The target is an N-terminal domain-containing protein from the Patescibacteria group.

Target sequence (residues cited without a prefix): MESIKSIIRSNYTGSQVTKQAVAEELERRYGKEEAAKYDPYTNCLTFKQWLANKFRVRKGEKSIQSITFVESKDENGEVIATFPRKIHLFYYLQVEPISN

Starting antibody Fv (heavy chain H:, light chain L:, each numbered sequentially): VH: QVQLVESGGGVVRPGRSLRLSCAASGFTFSKYEMNWVRQAPGKGLEWVAAILYNGDVTYYRDSVKGRFTISRDDSKNTLYLQMNSLRTEDTAVYYCARGHEVVIKGRDDNVGMGVWGLGTTVTVSS VL: DIVMTQSPLSLSVTPGEPASISCRSSQSENPYGIPLEVDWYLQKPGHSPQLLIYLSSQRFSGVPDRFSGSGSGTEYTLKISRVEAEDVGVYYCMQDSGEEYTFGQGTKLEIK

Predicted starting complex, target first:
Amino acid sequence: MESIKSIIRSNYTGSQVTKQAVAEELERRYGKEEAAKYDPYTNCLTFKQWLANKFRVRKGEKSIQSITFVESKDENGEVIATFPRKIHLFYYLQVEPISN
Amino acid sequence: QVQLVESGGGVVRPGRSLRLSCAASGFTFSKYEMNWVRQAPGKGLEWVAAILYNGDVTYYRDSVKGRFTISRDDSKNTLYLQMNSLRTEDTAVYYCARGHEVVIKGRDDNVGMGVWGLGTTVTVSS
Amino acid sequence: DIVMTQSPLSLSVTPGEPASISCRSSQSENPYGIPLEVDWYLQKPGHSPQLLIYLSSQRFSGVPDRFSGSGSGTEYTLKISRVEAEDVGVYYCMQDSGEEYTFGQGTKLEIK
């Protein structure tokens, strides 16, 4: 009970902390100028999210960890649960087009 | 009432072809990853193939690559498995299974297989 | 190439008692450095499989809370806190690494 309410209350603040943690890792890997291009909604996605956009993660690339909320859907597509998890992201520089 | 109904199973000789269909109803078919999973008589479950909701991305177990083709027709709410060059070890009940949809960072993703059909039986024998 | 090994392969449990099924993977991560996620499925006699646990620890919709999943690295566990007659069947773990899926060999659960 308390963990879900705590997560919900920190969701806004945790999103900023999570965004900063990913940006810091991108800076470590690619430098400050590249890390400034980071957009958590468009250029750093999960493995399957990249596939759905017709990009594949290159062999040998390593994920970037992020803590975010996962929403689970029922058989009708309605959200029935929301929970925090460590997820694995890949920056757009780690992917290549599938159709080539 | 979400439903998956497989069809197209039968008895065929080795080297022949067979096409399985899975008719989907009760949900927005185009939004889900779809899978084929098989179970040989008296054996465990074995994943065969998957197709993402964009229709262009497919995955196969190694033993069926080059012989089996998974496809989908979203206008007909139907999943297909074209099985060529069938072997006796392909004998199994074939299940159609729908990915479980989650949302991560505001985007759809799939984990697991939350809805299953009743299966269709394929027997490959001389 | 990821192998999922279940133990025990057979389990006989008195109703009301707990049960525990282990699943061990041959690797802890996929090639992209992502830790494996494990699903658990139940196939009741004469039925299609049904999802119990996804993402190693999340109960699927409608699954009783007596089922719980845990684990990381190469070791994953499904626990049933109080076995009921309806829990009879074969339990499968499956690794979900994003590119391919691999089932364990199954654990048959029976009532003593």

All structures and binding effects described here are computed, not measured.

In the first step, H:R107E may leave the binder about as potent at binding the target as the starting design. The CDR-H3 arginine hydrogen bonds to the Y41 backbone and rests against L45 and Q49, whereas glutamate only grazes Q49. A new salt bridge between L:D96 and K48 may offset the loss. The start remains the working design.

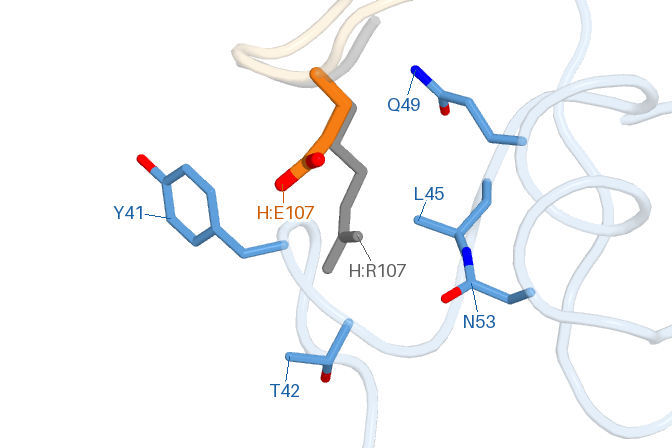
H:R107E near Y41, L45 and Q49, with the old side chain gray, the new one orange and target residues blue. Dashes in these pictures mark polar contacts in a single prediction; a bond that most other predictions lack is treated as absent in the text.

With H:E101Q, H:V102K and L:I34T, predicted binding holds steady. In CDR-H3, H:Q101 gives up a salt bridge to K73 but keeps the backbone pairing, and H:K102 retains V70 while losing S72. In CDR-L1, threonine still contacts H88 and F90, perhaps because it is branched like isoleucine. None is carried forward.

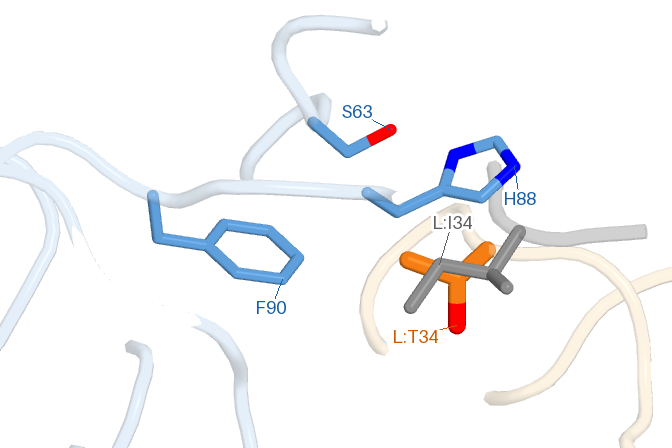
L:I34T beside S63, H88 and F90.

The prediction for H:G26K, H:Y59G and H:R98Y is a neutral change. Glycine removes the CDR-H2 ring that lies against L51, suggesting that this contact is dispensable. The CDR-H1 residue makes no lasting contact as either H:G26 or H:K26, and H:R98 has only a glancing one with E75 to lose. The working design stands.

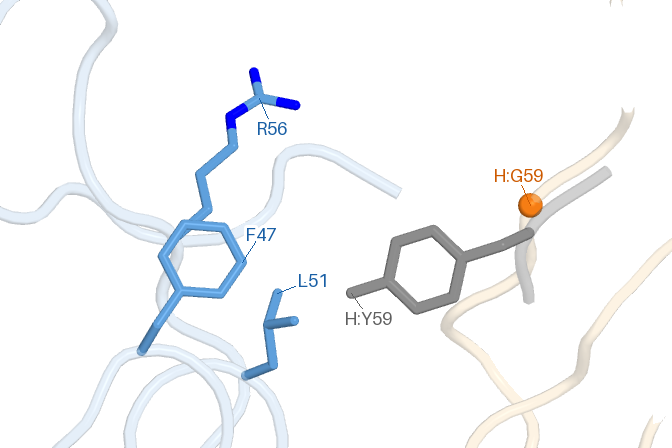
H:Y59G with F47, L51 and R56.

For H:K105R, predicted binding to the target is higher. Both side chains extend from CDR-H3 along I87 and L89 and hydrogen bond to the P40 backbone. Arginine trades a bond to the C44 backbone for one to Y38 and adds packing against P40. Its longer reach and flat guanidinium group probably suit this partly polar, partly hydrophobic pocket. The substitution enters the working design.

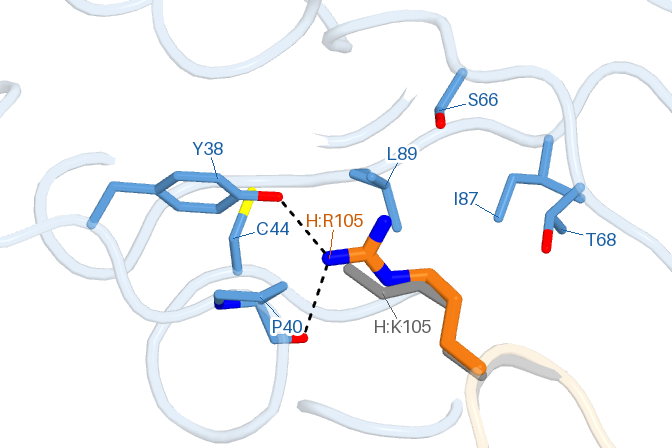
H:K105R among Y38, P40, C44, I87 and L89.

Together, H:L52V, H:I104K and H:D109E may make the binder more potent at binding than the working design. In CDR-H2, valine contacts A52 where leucine meets L51. In CDR-H3, H:K104 preserves the packing against V70 and I87, while the longer H:E109 keeps the T46 hydrogen bond and also reaches K48. The step does not separate their contributions, and all three are kept.

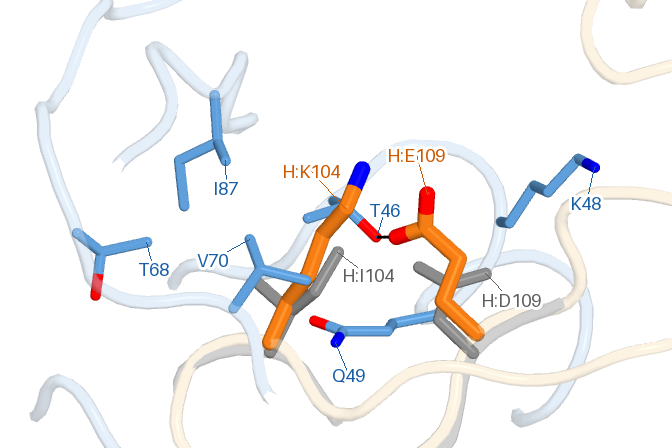
H:I104K and H:D109E with T46, K48, V70 and I87.

With H:R107S, L:Y54F and L:E99I, modelled binding weakens. Serine finds a hydrogen bond to S10 but loses Y41 and L45. In CDR-L3, isoleucine stays against F47 but cannot maintain the salt bridge to R56, while the framework residue L:F54 settles against S72. Since H:R107E is tolerated, the lost salt bridge is a plausible contributor, though it is not tested alone. The set is dropped.

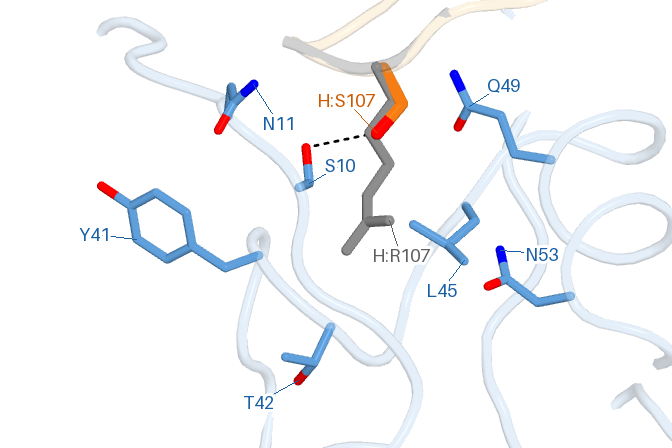
H:R107S near S10, Y41, L45 and Q49.

In sum, H:Y53H, L:Y54V and L:Y101H are predicted to be neutral. Histidine takes over the CDR-H2 tyrosine's contact with A52. The two light-chain tyrosines only brush S72 and K48, respectively, so there is probably little to lose by replacing them. The working design is unchanged.

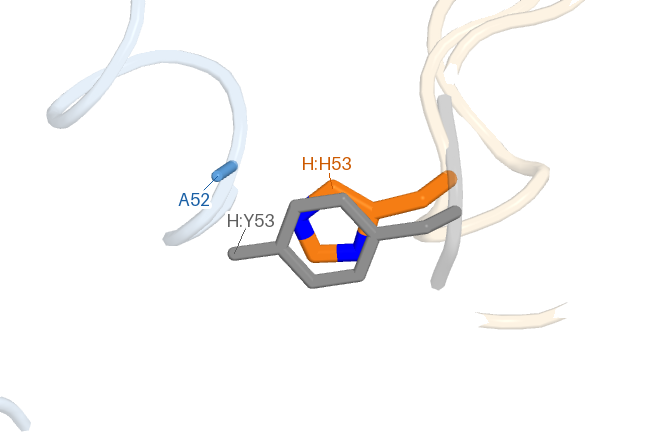
H:Y53H beside A52.

For H:R105K, L:I34S and L:E37D, computed binding is lower. Lysine forfeits the Y38 hydrogen bond, undoing the earlier gain. In CDR-L1, serine keeps H88 but loses the F47 and F90 rings, and aspartate, one carbon shorter than glutamate, no longer forms the salt bridge to R85. All three losses may contribute, and none of the substitutions is retained.

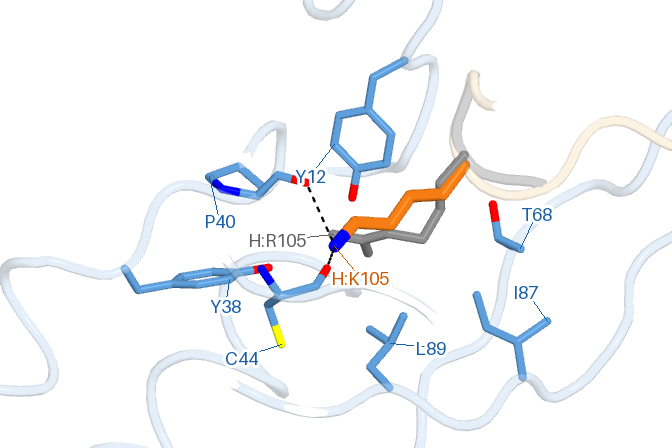
H:R105K among Y12, Y38, P40, C44 and L89.

Combining H:R107Q, H:D108P and L:P35D may leave binding potency level with the working design. Glutamine exchanges Y41 and L45 for the R9 backbone and S10, and proline removes a salt bridge to K73. In CDR-L1, aspartate replaces simple packing against H88 with hydrogen bonds and adds a salt bridge to K86. Gains and losses may cancel, and the set is not adopted.

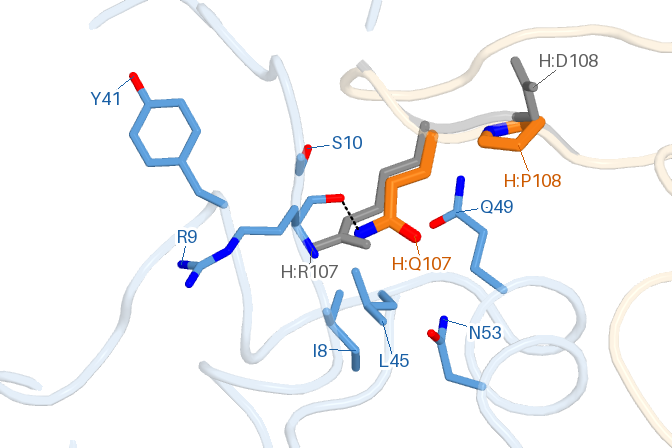
H:R107Q and H:D108P with R9, S10, Y41 and Q49.

With H:K104I, binding is expected to hold steady. Either residue lies against V70 and I87 and bonds to Q49 through its backbone, so lysine's aliphatic stem apparently serves as well as isoleucine. This reversal suggests that the gain in the fifth step comes from H:L52V, H:D109E or both. H:K104 stays.

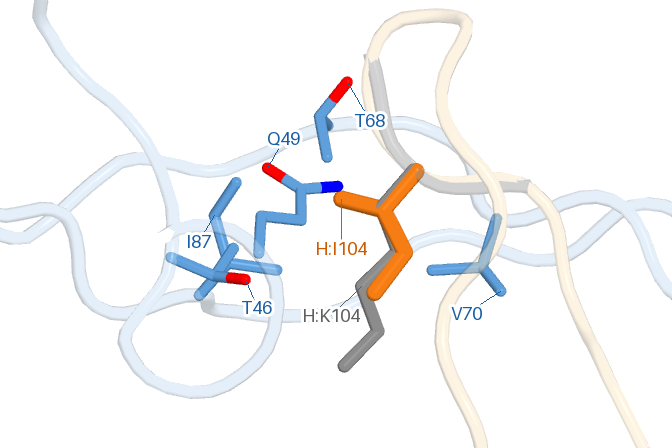
H:K104I beside Q49, V70 and I87.

The predicted result for H:Y53F, H:R105G and L:S56T is a setback. Phenylalanine preserves the A52 contact, and the CDR-L2 threonine loses only a marginal approach to R85. Glycine, however, removes the hydrogen bonds to Y38 and P40 and nearly all the surrounding packing. The vacated pocket is the likeliest cause, given that even lysine does less well there than arginine. The set is discarded.

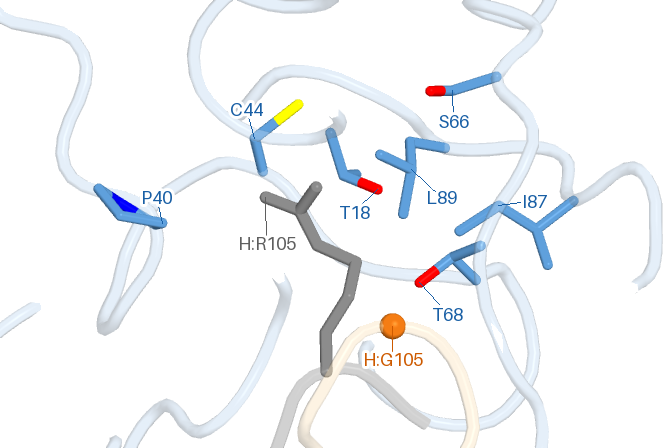
H:R105G among P40, T68, I87 and L89.

For H:E101Q, H:V103I and L:S57D, modelled binding is higher. H:Q101 hydrogen bonds to K73, which glutamate scarcely reaches in the working design. H:I103 keeps the backbone pairing with E71 and, being larger, also contacts K73. In CDR-L2, aspartate turns a faint contact with R85 into a salt bridge. Any of these could help, and all three join the working design.

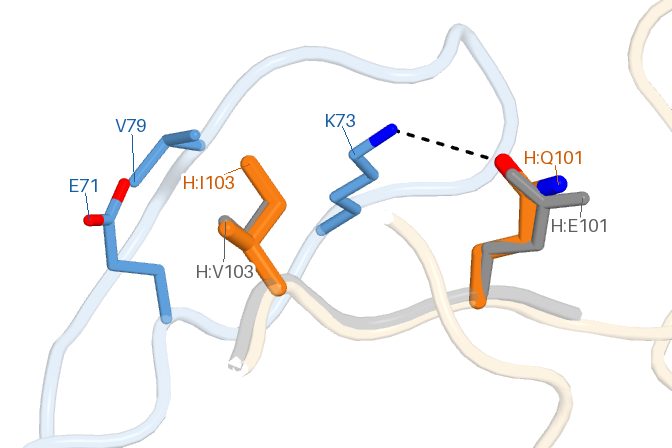
H:V103I and H:E101Q with E71, K73 and V79.

On its own, L:S56T may yield a binder as potent as the working design. Serine has no stable target contact here, and threonine merely skims R85. This tolerance supports the view that the substitution contributes little to the setback in the eleventh step. Serine is retained.

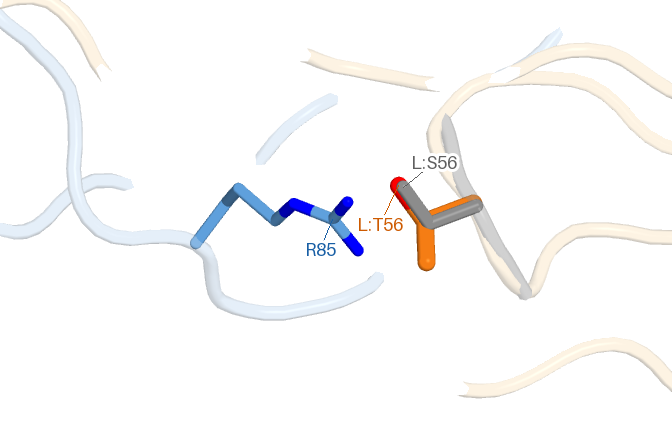
L:S56T near R85.

With H:V57I, L:L55K and L:S61L, predicted binding weakens sharply. In CDR-L2, L:L55 lies against F83 and hydrogen bonds to R85 through its backbone. Lysine loses both interactions and brings a positive charge close to R85, which probably repels it. L:L61 also loses D74, while H:I57 in CDR-H2 keeps I98 and swaps K54 for L51. The binder shifts on the target, and the set is rejected.

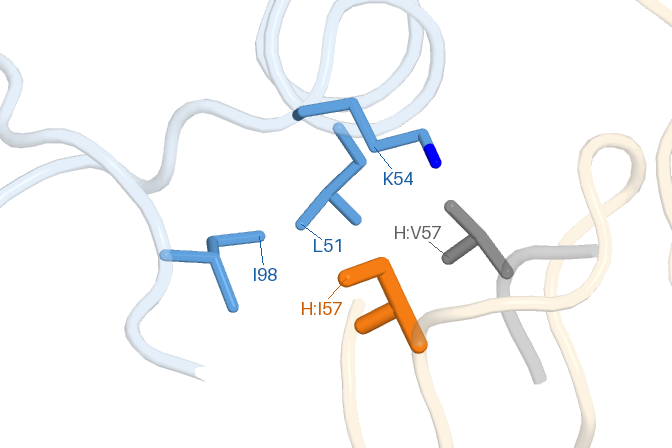
H:V57I beside L51, K54 and I98.

Taken together, H:Q101Y, L:Y54F and L:L55P amount to a large predicted setback. Tyrosine loses the K73 hydrogen bond, and phenylalanine loses a slight contact with S72. Proline gives up both the F83 packing and the backbone bond to R85, and the binder again moves. Both large declines involve replacing L:L55, which implicates this leucine without isolating it. The working design stands.

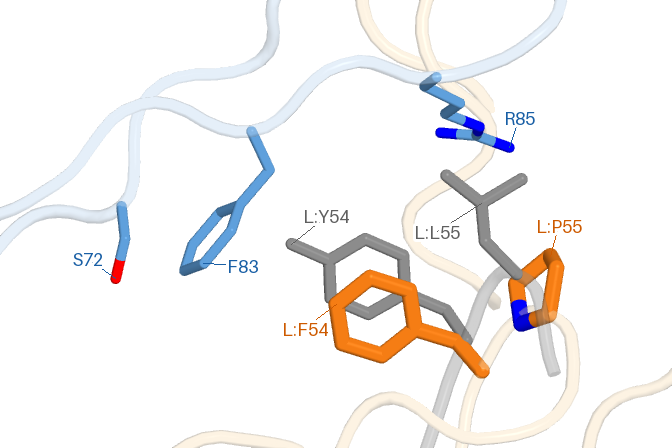
L:L55P and L:Y54F with S72, F83 and R85.

For H:I103V, H:R107G and L:I34S, expected binding is lower. Valine still pairs with E71 but no longer reaches K73. Glycine replaces the arginine's bonds to I8 and Y41, and its packing, with only a backbone bond to Q49. Serine hardly touches F47, H88 and F90. L:I34S also features in an earlier decline, so it may be too small for this aromatic patch. None is kept.

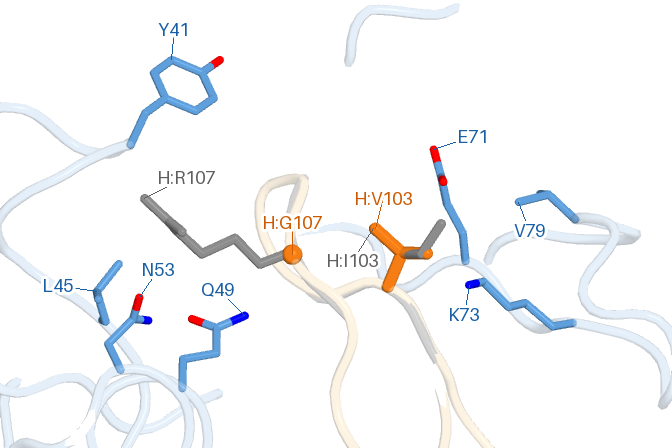
H:I103V and H:R107G with Y41, L45, Q49, E71 and K73.

The best design of the series is the one from the twelfth step. It carries H:L52V, H:E101Q, H:V103I, H:I104K, H:K105R, H:D109E and L:S57D, and is predicted to bind far better than the start, with a confidently modelled interface.

Final sequence: VH: QVQLVESGGGVVRPGRSLRLSCAASGFTFSKYEMNWVRQAPGKGLEWVAAIVYNGDVTYYRDSVKGRFTISRDDSKNTLYLQMNSLRTEDTAVYYCARGHQVIKRGRDENVGMGVWGLGTTVTVSS VL: DIVMTQSPLSLSVTPGEPASISCRSSQSENPYGIPLEVDWYLQKPGHSPQLLIYLSDQRFSGVPDRFSGSGSGTEYTLKISRVEAEDVGVYYCMQDSGEEYTFGQGTKLEIK

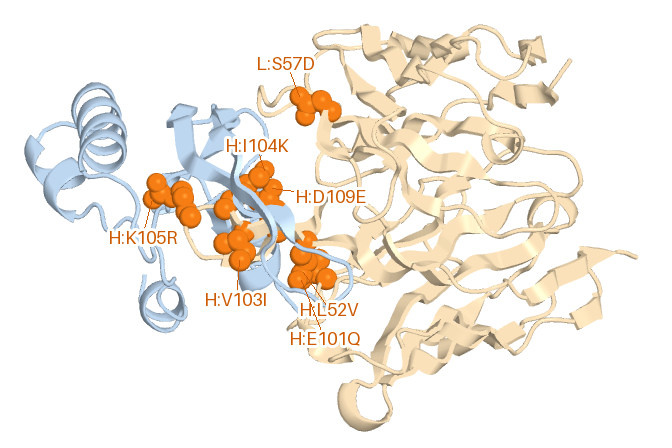
The final complex, with the target pale blue, the binder pale orange and side chains that differ from the start as orange spheres.

The predictions favor a binder anchored by CDR-H3. The clearest preference is for H:R105, whose long side chain hydrogen bonds to Y38 and P40 while lying along I87 and L89. Grouped substitutions also support the polar H:Q101 and hydrophobic H:I103 at the E71 to K73 strand, and the pair of H:V52 at A52 and H:E109 at T46 and K48. Either H:K104 or isoleucine can cover V70 and I87. H:R107 tolerates glutamate or glutamine, whereas serine and glycine appear only in sets predicted to bind less well.

On the light chain, where the evidence is likewise from grouped substitutions, the predictions favor hydrophobic side chains against the target's rings: L:L55 at F83, and L:I34 at F47, H88 and F90. They also favor the acidic L:E37 and L:D57 around R85. They argue against shortening H:R105, reducing L:I34 to serine and, above all, the combinations that replace L:L55 with lysine or proline.